The target is a DUF922 domain-containing protein from Pedobacter.

Target sequence: MKSILLTLIVAFTFCFTSAQERPILDWNFFKNDRPANGKYQAFTWTILSYKYNFIKSNQEQMNMRFVVSSKADTAQSYFESARRLKNDTLLLKHEQGHADIVYIYAVRLKEIFQQTPFYKRNYKTEIDAIFNVLFANMRAEQARYDLETNHSKNRVEQRKWNEYFEKTIRDFAVTK

Starting binder: QGPAITKVTEKKGDDDDESLEDLLDEALNLFKAKIKEILLLLKAGDLTLEEAIEFIKNAIKQYIEAVIKAIIEDIEKNGN

The two are predicted to dock like this:
């Protein structure tokens, strides 16, 4: 019993340390007010990045470990103080959607990297091509999100997008 | 909307530790990617010139802080 419990705790801890963390955009995240000539009432700056390293191998096929990161940048993000004071949680939820799109693509990118065989002769080119395709798709989805929701103002479309985010992120947890 | 950062770190062996050089490369690559995104947003009309300048200042500050942090951590690791 104790040996099985220790094994499960260690395995669970390892899974936690390798999992991509979802950025949470609450009132503690937003530190900056809208700049004087700012175009938008809120602006969420996110970063999608990856890195990899090699595990020693005698084979032409690379044995690689990938880390893909989705982060929100407090220093580059802002939320208009007047709307913060009014507790505009609808706009806050909309900004969470921008971060969720990046998070969803980070998880998808990691899955694709881990499932793709890479070879010594061309792995850098193939990794870059995969990243650029998913990034372009993610950027198009960001644009569609704002267009359809009219930057949070179309409540019906915003609700549909929120349900999509919730379901997609939940499904990641089920399929790990 | 935030910039995408491509960062490639090539390491040999089974070790996941990052060197000072790796951390400095990461900081530089992130800074370059932020500048590219700021310029793209400005060209698209999503930022005013004043906004773009402020984002550039913030990106410079973040880069300097990342470099200093990496150097301090390296000194503390080697100063044991």
């Amino acid at each position: 019993m104790k040996s099985i419990l220790l094994t499960l705790i260690v395995a669970f801890t390892f899974c936690f340390t390798s999992a991509q963390e979802r950025p949470i955009l609450d009132w503690n995240f937003f530190k900056n007010d809208r700049p004087a000539n700012g175009k938008y009432q809120a602006f969420t700056w996110t970063i999608l990045s990856y890195k990899y390293n090699f595990i020693k191998s005698n084979q032409e096929q690379m044995n690689m470990r990938f880390v893909v990161s989705s982060k929100a940048d407090t220093a580059q993000s802002y939320f208009e103080s007047a709307r913060r004071l009014k507790n505009d949680t609808l706009l806050l939820k909309h900004e969470q959607g921008h971060a969720d799109i990046v998070y969803i693509y980070a998880v998808r990118l990691k899955e694709i990297f881990q499932q793709t065989p890479f070879y010594k002769r061309n792995y850098k080119t193939e990794i870059d091509a995969i990243f650029n395709v998913l990034f372009a798709n993610m950027r198009a989805e960001q644009a569609r999100y704002d267009l359809e929701t009219n930057h949070s103002k179309n409540r019906v479309e915003q609700r549909k997008w929120n349900e999509y985010f919730e379901k997609t992120i939940r499904d990641f947890a089920v399929t790990k | 909307q935030g910039p995408a950062i491509t960062k490639v770190t090539e390491k040999k062996g089974d070790d996941d530790d990052e060197s000072l050089e790796d951390l400095l490369d990461e900081a530089l690559n992130l800074f370059k990617a932020k500048i590219k995104e700021i310029l793209l947003l400005l060209k698209a009309g999503d930022l005013t010139l004043e906004e773009a300048i402020e984002f550039i200042k913030n990106a410079i500050k973040q880069y300097i802080e990342a470099v200093i942090k990496a150097i301090i951590e390296d000194i503390e690791k080697n100063g044991n």

All structures and binding effects here are model predictions, and experiments might show something different.

The first trial is Thr6Pro, in the binder's N-terminal strand, where the threonine rests against the target's Phe131. Predicted binding improves, and this design becomes the parent. The proline reaches both Phe131 and Phe135, and its nonpolar ring probably suits that aromatic surface better than a hydroxyl does.

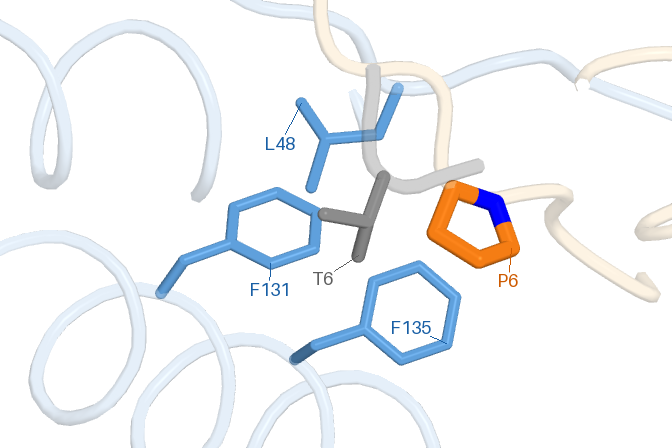
Thr6Pro near target Leu48, Phe131 and Phe135, with the old binder overlaid on the new pose; old side chains are gray, new ones orange and target residues blue. The close-ups each come from a single predicted structure, whose polar contacts are dashed; some don't hold up in repeat predictions, and the text doesn't count them.

Next comes Gln1Gly + Ile5Met + Pro6Asn, all in that strand. Gln1 touches target Tyr40 and Phe43, Ile5 lies against Trp45 and Ile47, and Pro6 covers the phenylalanine pair. With these edits, the modelled complex is weaker, so the parent stays. Met5 pairs its backbone with target Thr44 and Thr46 instead of Thr46 and Leu48, while Asn6 moves toward Gln142. The strand appears to have slipped out of register, though no single edit can be blamed.

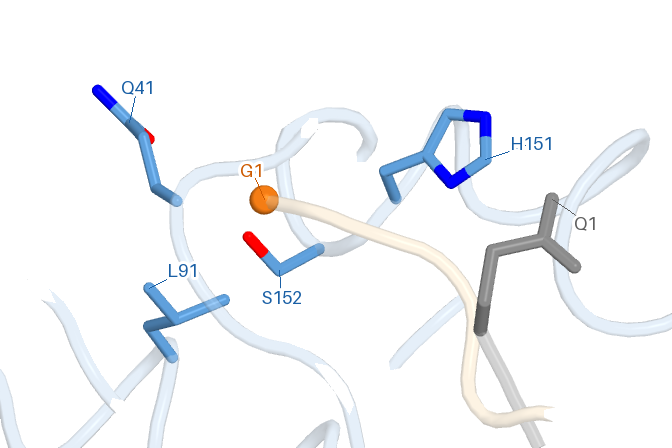
Gln1Gly with target Gln41, Leu91, His151 and Ser152, the old binder overlaid on the new pose.

Lys34Gln, in the binder's first helix, replaces a lysine salt-bridged to target Asp73. The binder is expected to track the parent closely, and the edit is not kept. Glutamine only grazes Asp73 and Gln76, which suggests that the bridge contributes little.

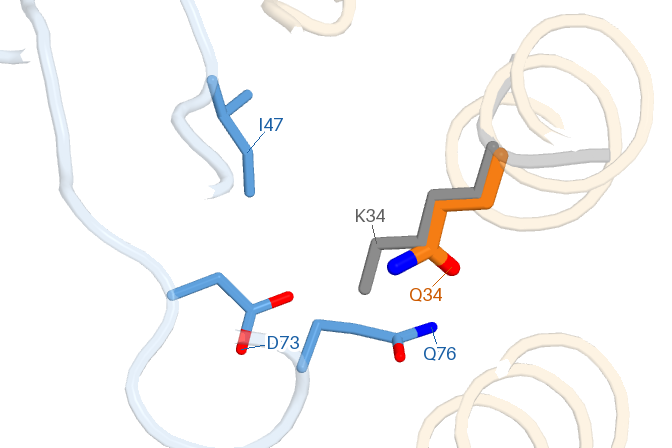
Lys34Gln with target Ile47, Asp73 and Gln76.

Leu30Met changes a residue of the same helix that leans on target Ile47. Predicted binding holds, and the parent is unchanged. Methionine makes the same contact, so either flexible hydrophobic side chain seems to serve.

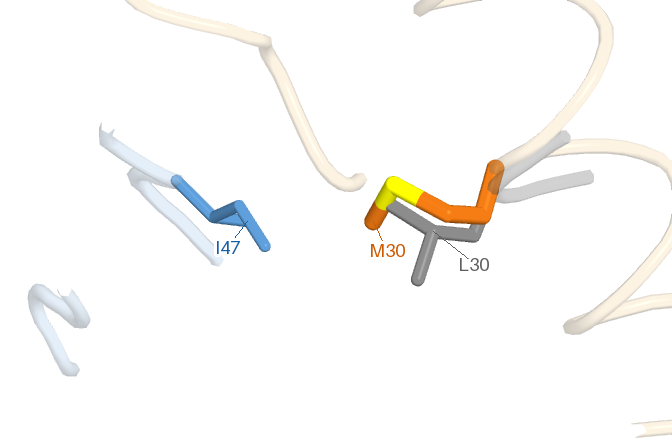
Leu30Met beside target Ile47.

Gly2Ser + Leu30Phe + Gln62Tyr touches the strand and both helices. The backbone of Gly2 hydrogen-bonds to target His98 and Gln142, Leu30 meets Ile47, and Gln62 bonds to Asp73 beside Ala75. The computed complex is weaker, and the edits are dropped. Ser2 bonds to target Thr44 and Thr46 instead, Phe30 stays on Ile47, and Tyr62 finds no lasting partner. Crowding at position 2 or the lost Asp73 bond could each be responsible.

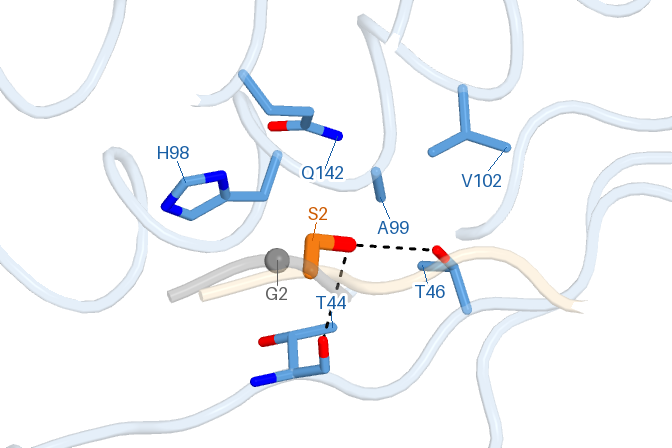
Gly2Ser with target Thr44, Thr46, His98, Ala99, Val102 and Gln142.

In Gln1Lys + Leu40Arg, the outgoing glutamine hydrogen-bonds to target Tyr40 and touches Phe43, while the leucine, in the first helix, just brushes Arg139. This binder is predicted to outbind the parent and replaces it. Lys1 loses the hydrogen bond but keeps both aromatic contacts and the backbone pairing with Ala42 and Thr44. Arg40 lies against target Arg139 despite their like charges, so the contacts do not readily explain the gain.

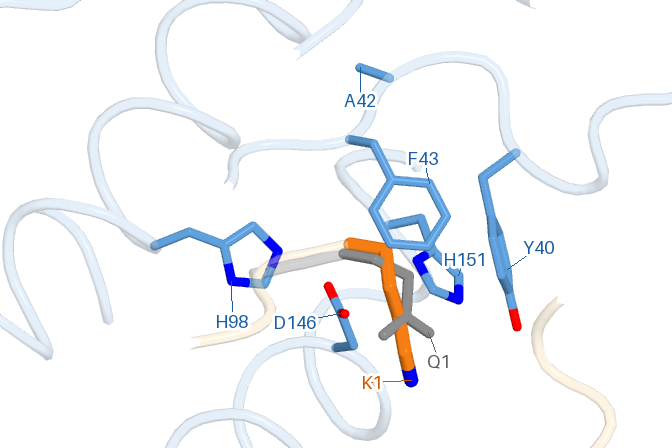
Gln1Lys with target Tyr40, Ala42, Phe43, His98, Asp146 and His151.

Lys34Gln returns on this new parent, where the lysine still pairs with target Asp73. Predicted binding holds, and the lysine stays. The glutamine again sits at the fringe of Asp73 and Gln76, reinforcing the impression that the charge is dispensable.

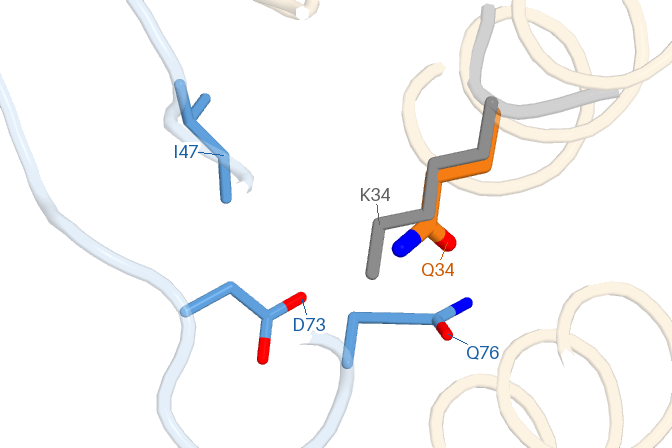
Lys34Gln near target Ile47, Asp73 and Gln76.

Lys7Thr alters a strand residue that touches target Ile47 and Ser49 and pairs its backbone with Leu48 and Tyr50. When it is introduced, the modelled complex is about as tight, and the parent stands. Threonine gives up Ile47 but preserves the rest, so the backbone probably matters most here.

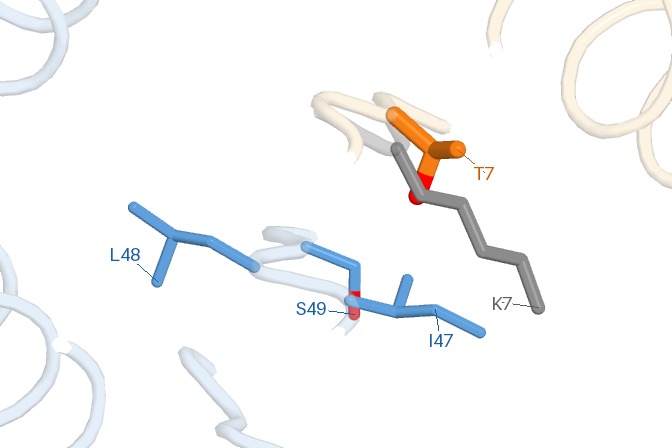
Lys7Thr with target Ile47, Leu48 and Ser49.

The next trial is Pro6Asn + Glu18Trp + Glu51Trp. Pro6 sits on target Phe131 and Phe135, and Glu18, in a loop, has no stable partner. Glu51, in the second helix, nestles against target Pro35 and Gly38 and hydrogen-bonds to Tyr78 and the Lys39 backbone. The binder is expected to fall far short of the parent and is discarded. Asn6 still touches both phenylalanines and Trp18 reaches target Lys51, but Trp51 retains only Pro35. Lost hydrogen bonds and a polar amide on the aromatic patch may both cost something.

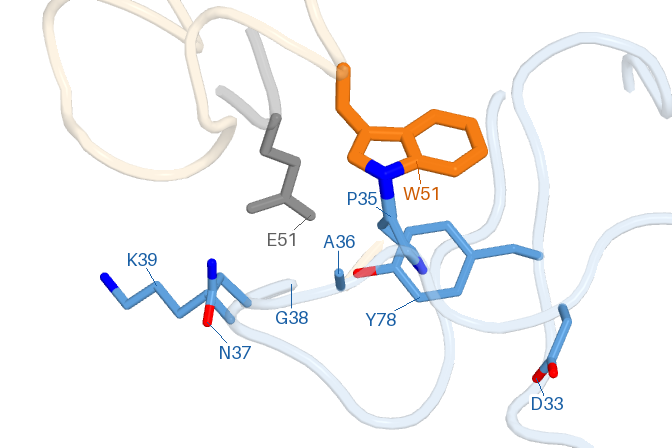
Glu51Trp with target Asp33, Pro35, Ala36, Asn37, Gly38, Lys39 and Tyr78.

Lys1Gln + Phe55Lys changes the strand's tip, which lies on target Tyr40 and Phe43, and a second-helix ring set among Phe43, Trp45, Gln76 and Tyr78. Predicted binding worsens sharply, so neither edit is retained. The pose shifts, Gln1 moves to target His151, and binder Pro3 loses Trp45 and Thr46. Lys55 keeps its neighbors except Tyr78. The displaced strand may explain the loss, but since glutamine sat well at position 1 earlier, it is hard to blame alone.

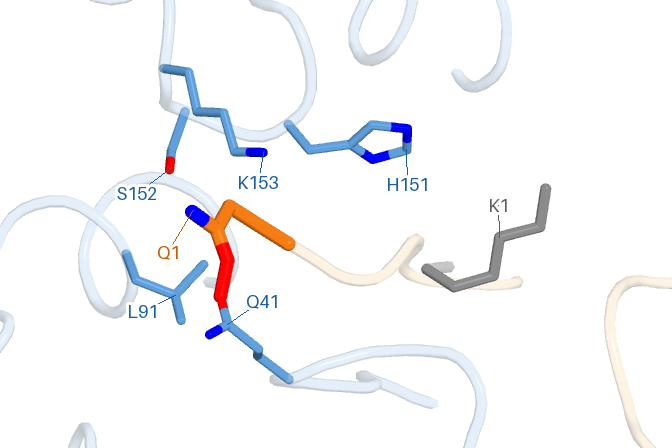
Lys1Gln with target Gln41, Leu91, His151, Ser152 and Lys153, the old binder overlaid on the new pose.

Then comes Glu37His + Thr48Phe + Gln62Asn. Glu37, in the first helix, touches target Trp45 and salt-bridges Arg139; Thr48, in a loop, skims Asn37; and Gln62 bonds to Asp73. The computed complex is much weaker, and the parent remains. The binder docks differently, with His37 near target Thr116, Phe48 on Arg108 and Asn62 bonded to Glu126. Losing the Arg139 bridge may help dislodge it, though that edit is never tested alone.

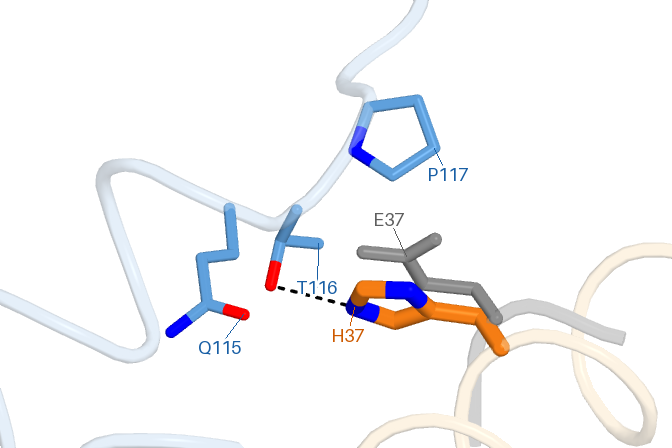
Glu37His with target Gln115, Thr116 and Pro117, the old binder overlaid on the new pose.

Pro3His + Phe55Val replaces two residues that both contact target Phe43 and Trp45. With these included, the binder is predicted to underperform the parent and is set aside. His3 keeps both rings and adds backbone pairing with Thr44, whereas Val55 retains only Trp45 and a backbone bond to Gln76. Thinner coverage of the aromatic patch is a plausible cause, as is the bulkier, polar histidine.

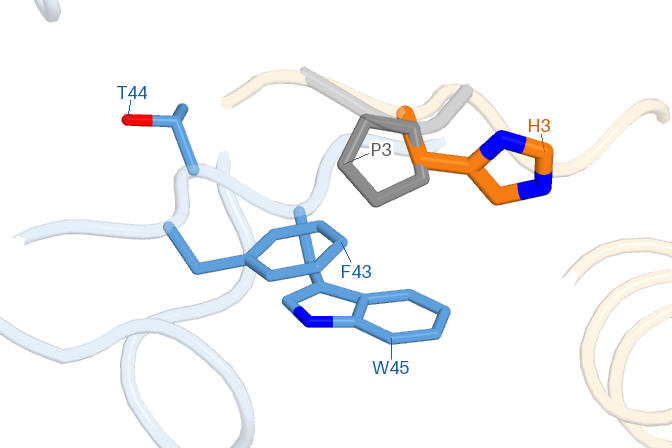
Pro3His with target Phe43, Thr44 and Trp45.

Pro3Val + Lys34Gln + Phe55Lys revisits the proline and phenylalanine on target Phe43 and Trp45, along with the lysine bridged to Asp73. Predicted binding improves, and all three edits enter the parent. Val3 keeps the aromatic contacts and pairs with both Thr44 and Thr46; unlike proline, valine has a backbone NH to donate, and it favors strands. Gln34 now hydrogen-bonds to target Trp45 and Gln76, and Lys55 lies along Trp45 and bonds to the Gln76 backbone. Gln34 was neutral alone, while Lys55 and the Thr44 pairing each appeared in weaker designs, so the benefit may depend on the combination.

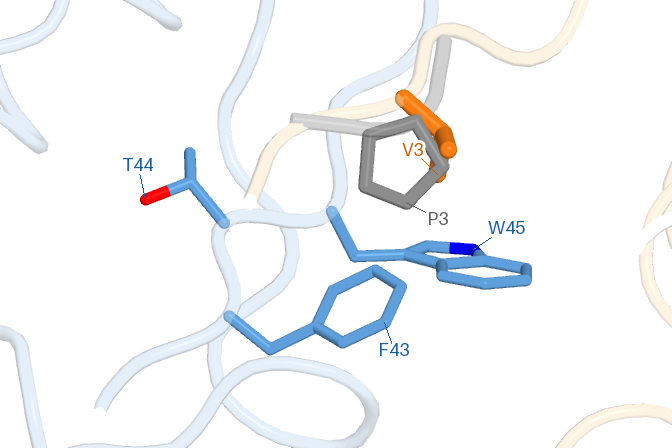
Pro3Val with target Phe43, Thr44 and Trp45.

Gln62Glu swaps the second-helix amide bonded to target Asp73 for an acid. The modelled complex is essentially no different, and glutamine stays. Glu62 puts like charges close together with little apparent penalty, suggesting that this contact is peripheral.

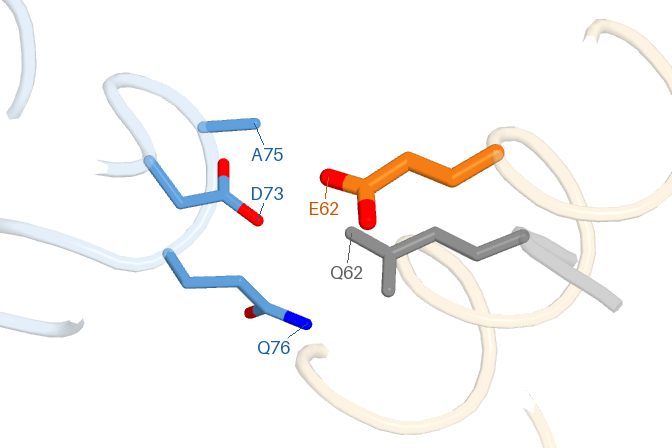
Gln62Glu with target Asp73, Ala75 and Gln76.

Val3Trp enlarges the strand residue that lies on target Phe43 and Trp45 and pairs with Thr44 and Thr46. This binder is expected to trail the parent and is not kept. The pose shifts: Trp3 turns toward target His98, Arg139, Gln142 and Asp146, while binder Ala4 takes over Phe43 and Thr44. The indole is probably too large for valine's place and pushes the strand out of register.

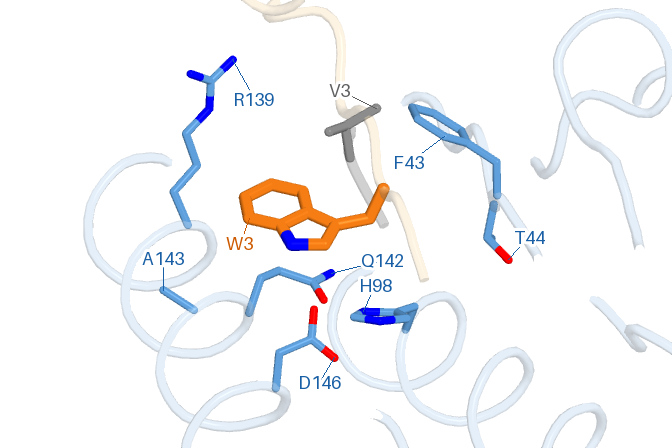
Val3Trp with target Phe43, Thr44, His98, Arg139, Gln142, Ala143 and Asp146.

Leu41Gln changes a first-helix residue resting on target Trp45. Predicted binding worsens greatly, and leucine stays. Gln41 still touches Trp45, but binder Gln34 loses its bond to Gln76. With so little rearranged, the likely cost is a polar amide where the indole needs nonpolar cover.

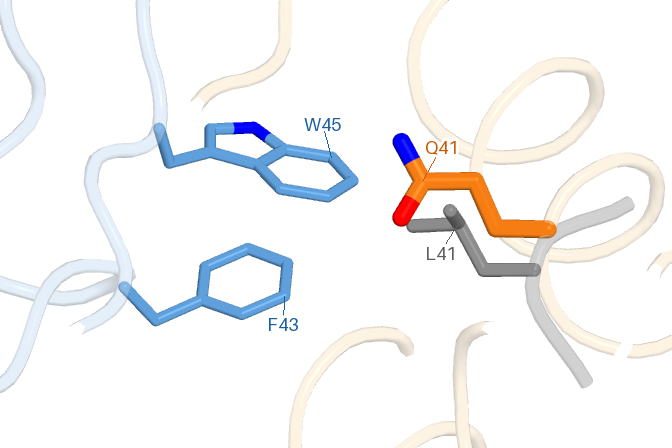
Leu41Gln with target Phe43 and Trp45.

The best design overall carries Gln1Lys + Pro3Val + Thr6Pro + Lys34Gln + Leu40Arg + Phe55Lys. It is predicted to bind far better than the starting binder, with a confidently modelled interface.

Final binder: KGVAIPKVTEKKGDDDDESLEDLLDEALNLFKAQIKEILRLLKAGDLTLEEAIEKIKNAIKQYIEAVIKAIIEDIEKNGN

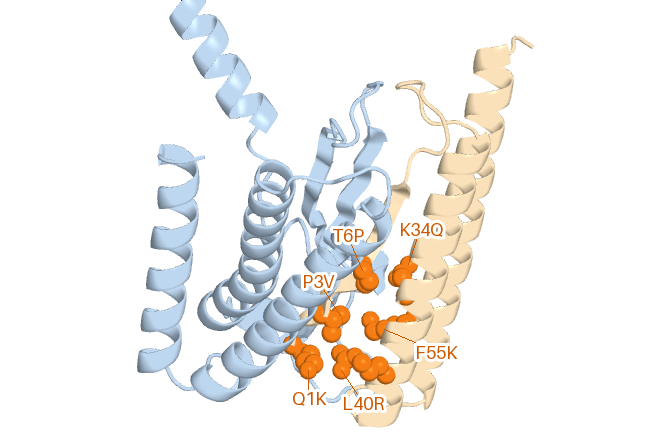
The whole final complex, with the target pale blue, the binder pale orange and side chains that differ from the start as orange spheres.

The predictions favor a binder whose N-terminal strand pairs, in register, with the target's strand from Ala42 to Tyr52. Along it they favor compact nonpolar residues: valine at position 3 on target Phe43 and Trp45, isoleucine at 5 on Trp45 and Ile47, and proline at 6 on Phe131 and Phe135. From the helices, target Trp45 wants hydrophobic cover, above all from binder Leu41, with Gln34 and Lys55 fitting alongside in the Val3 design. Binder Glu37, opposite target Arg139, and Glu51, by the Pro35 loop, seem worth preserving, though they were changed only alongside other edits. Binder positions 7, 30 and 62 tolerate modest substitutions, and the contacts with target Asp73 look optional. The things to avoid are a bulky residue at position 3, a polar one at 41, and combinations that slide the strand along its partner.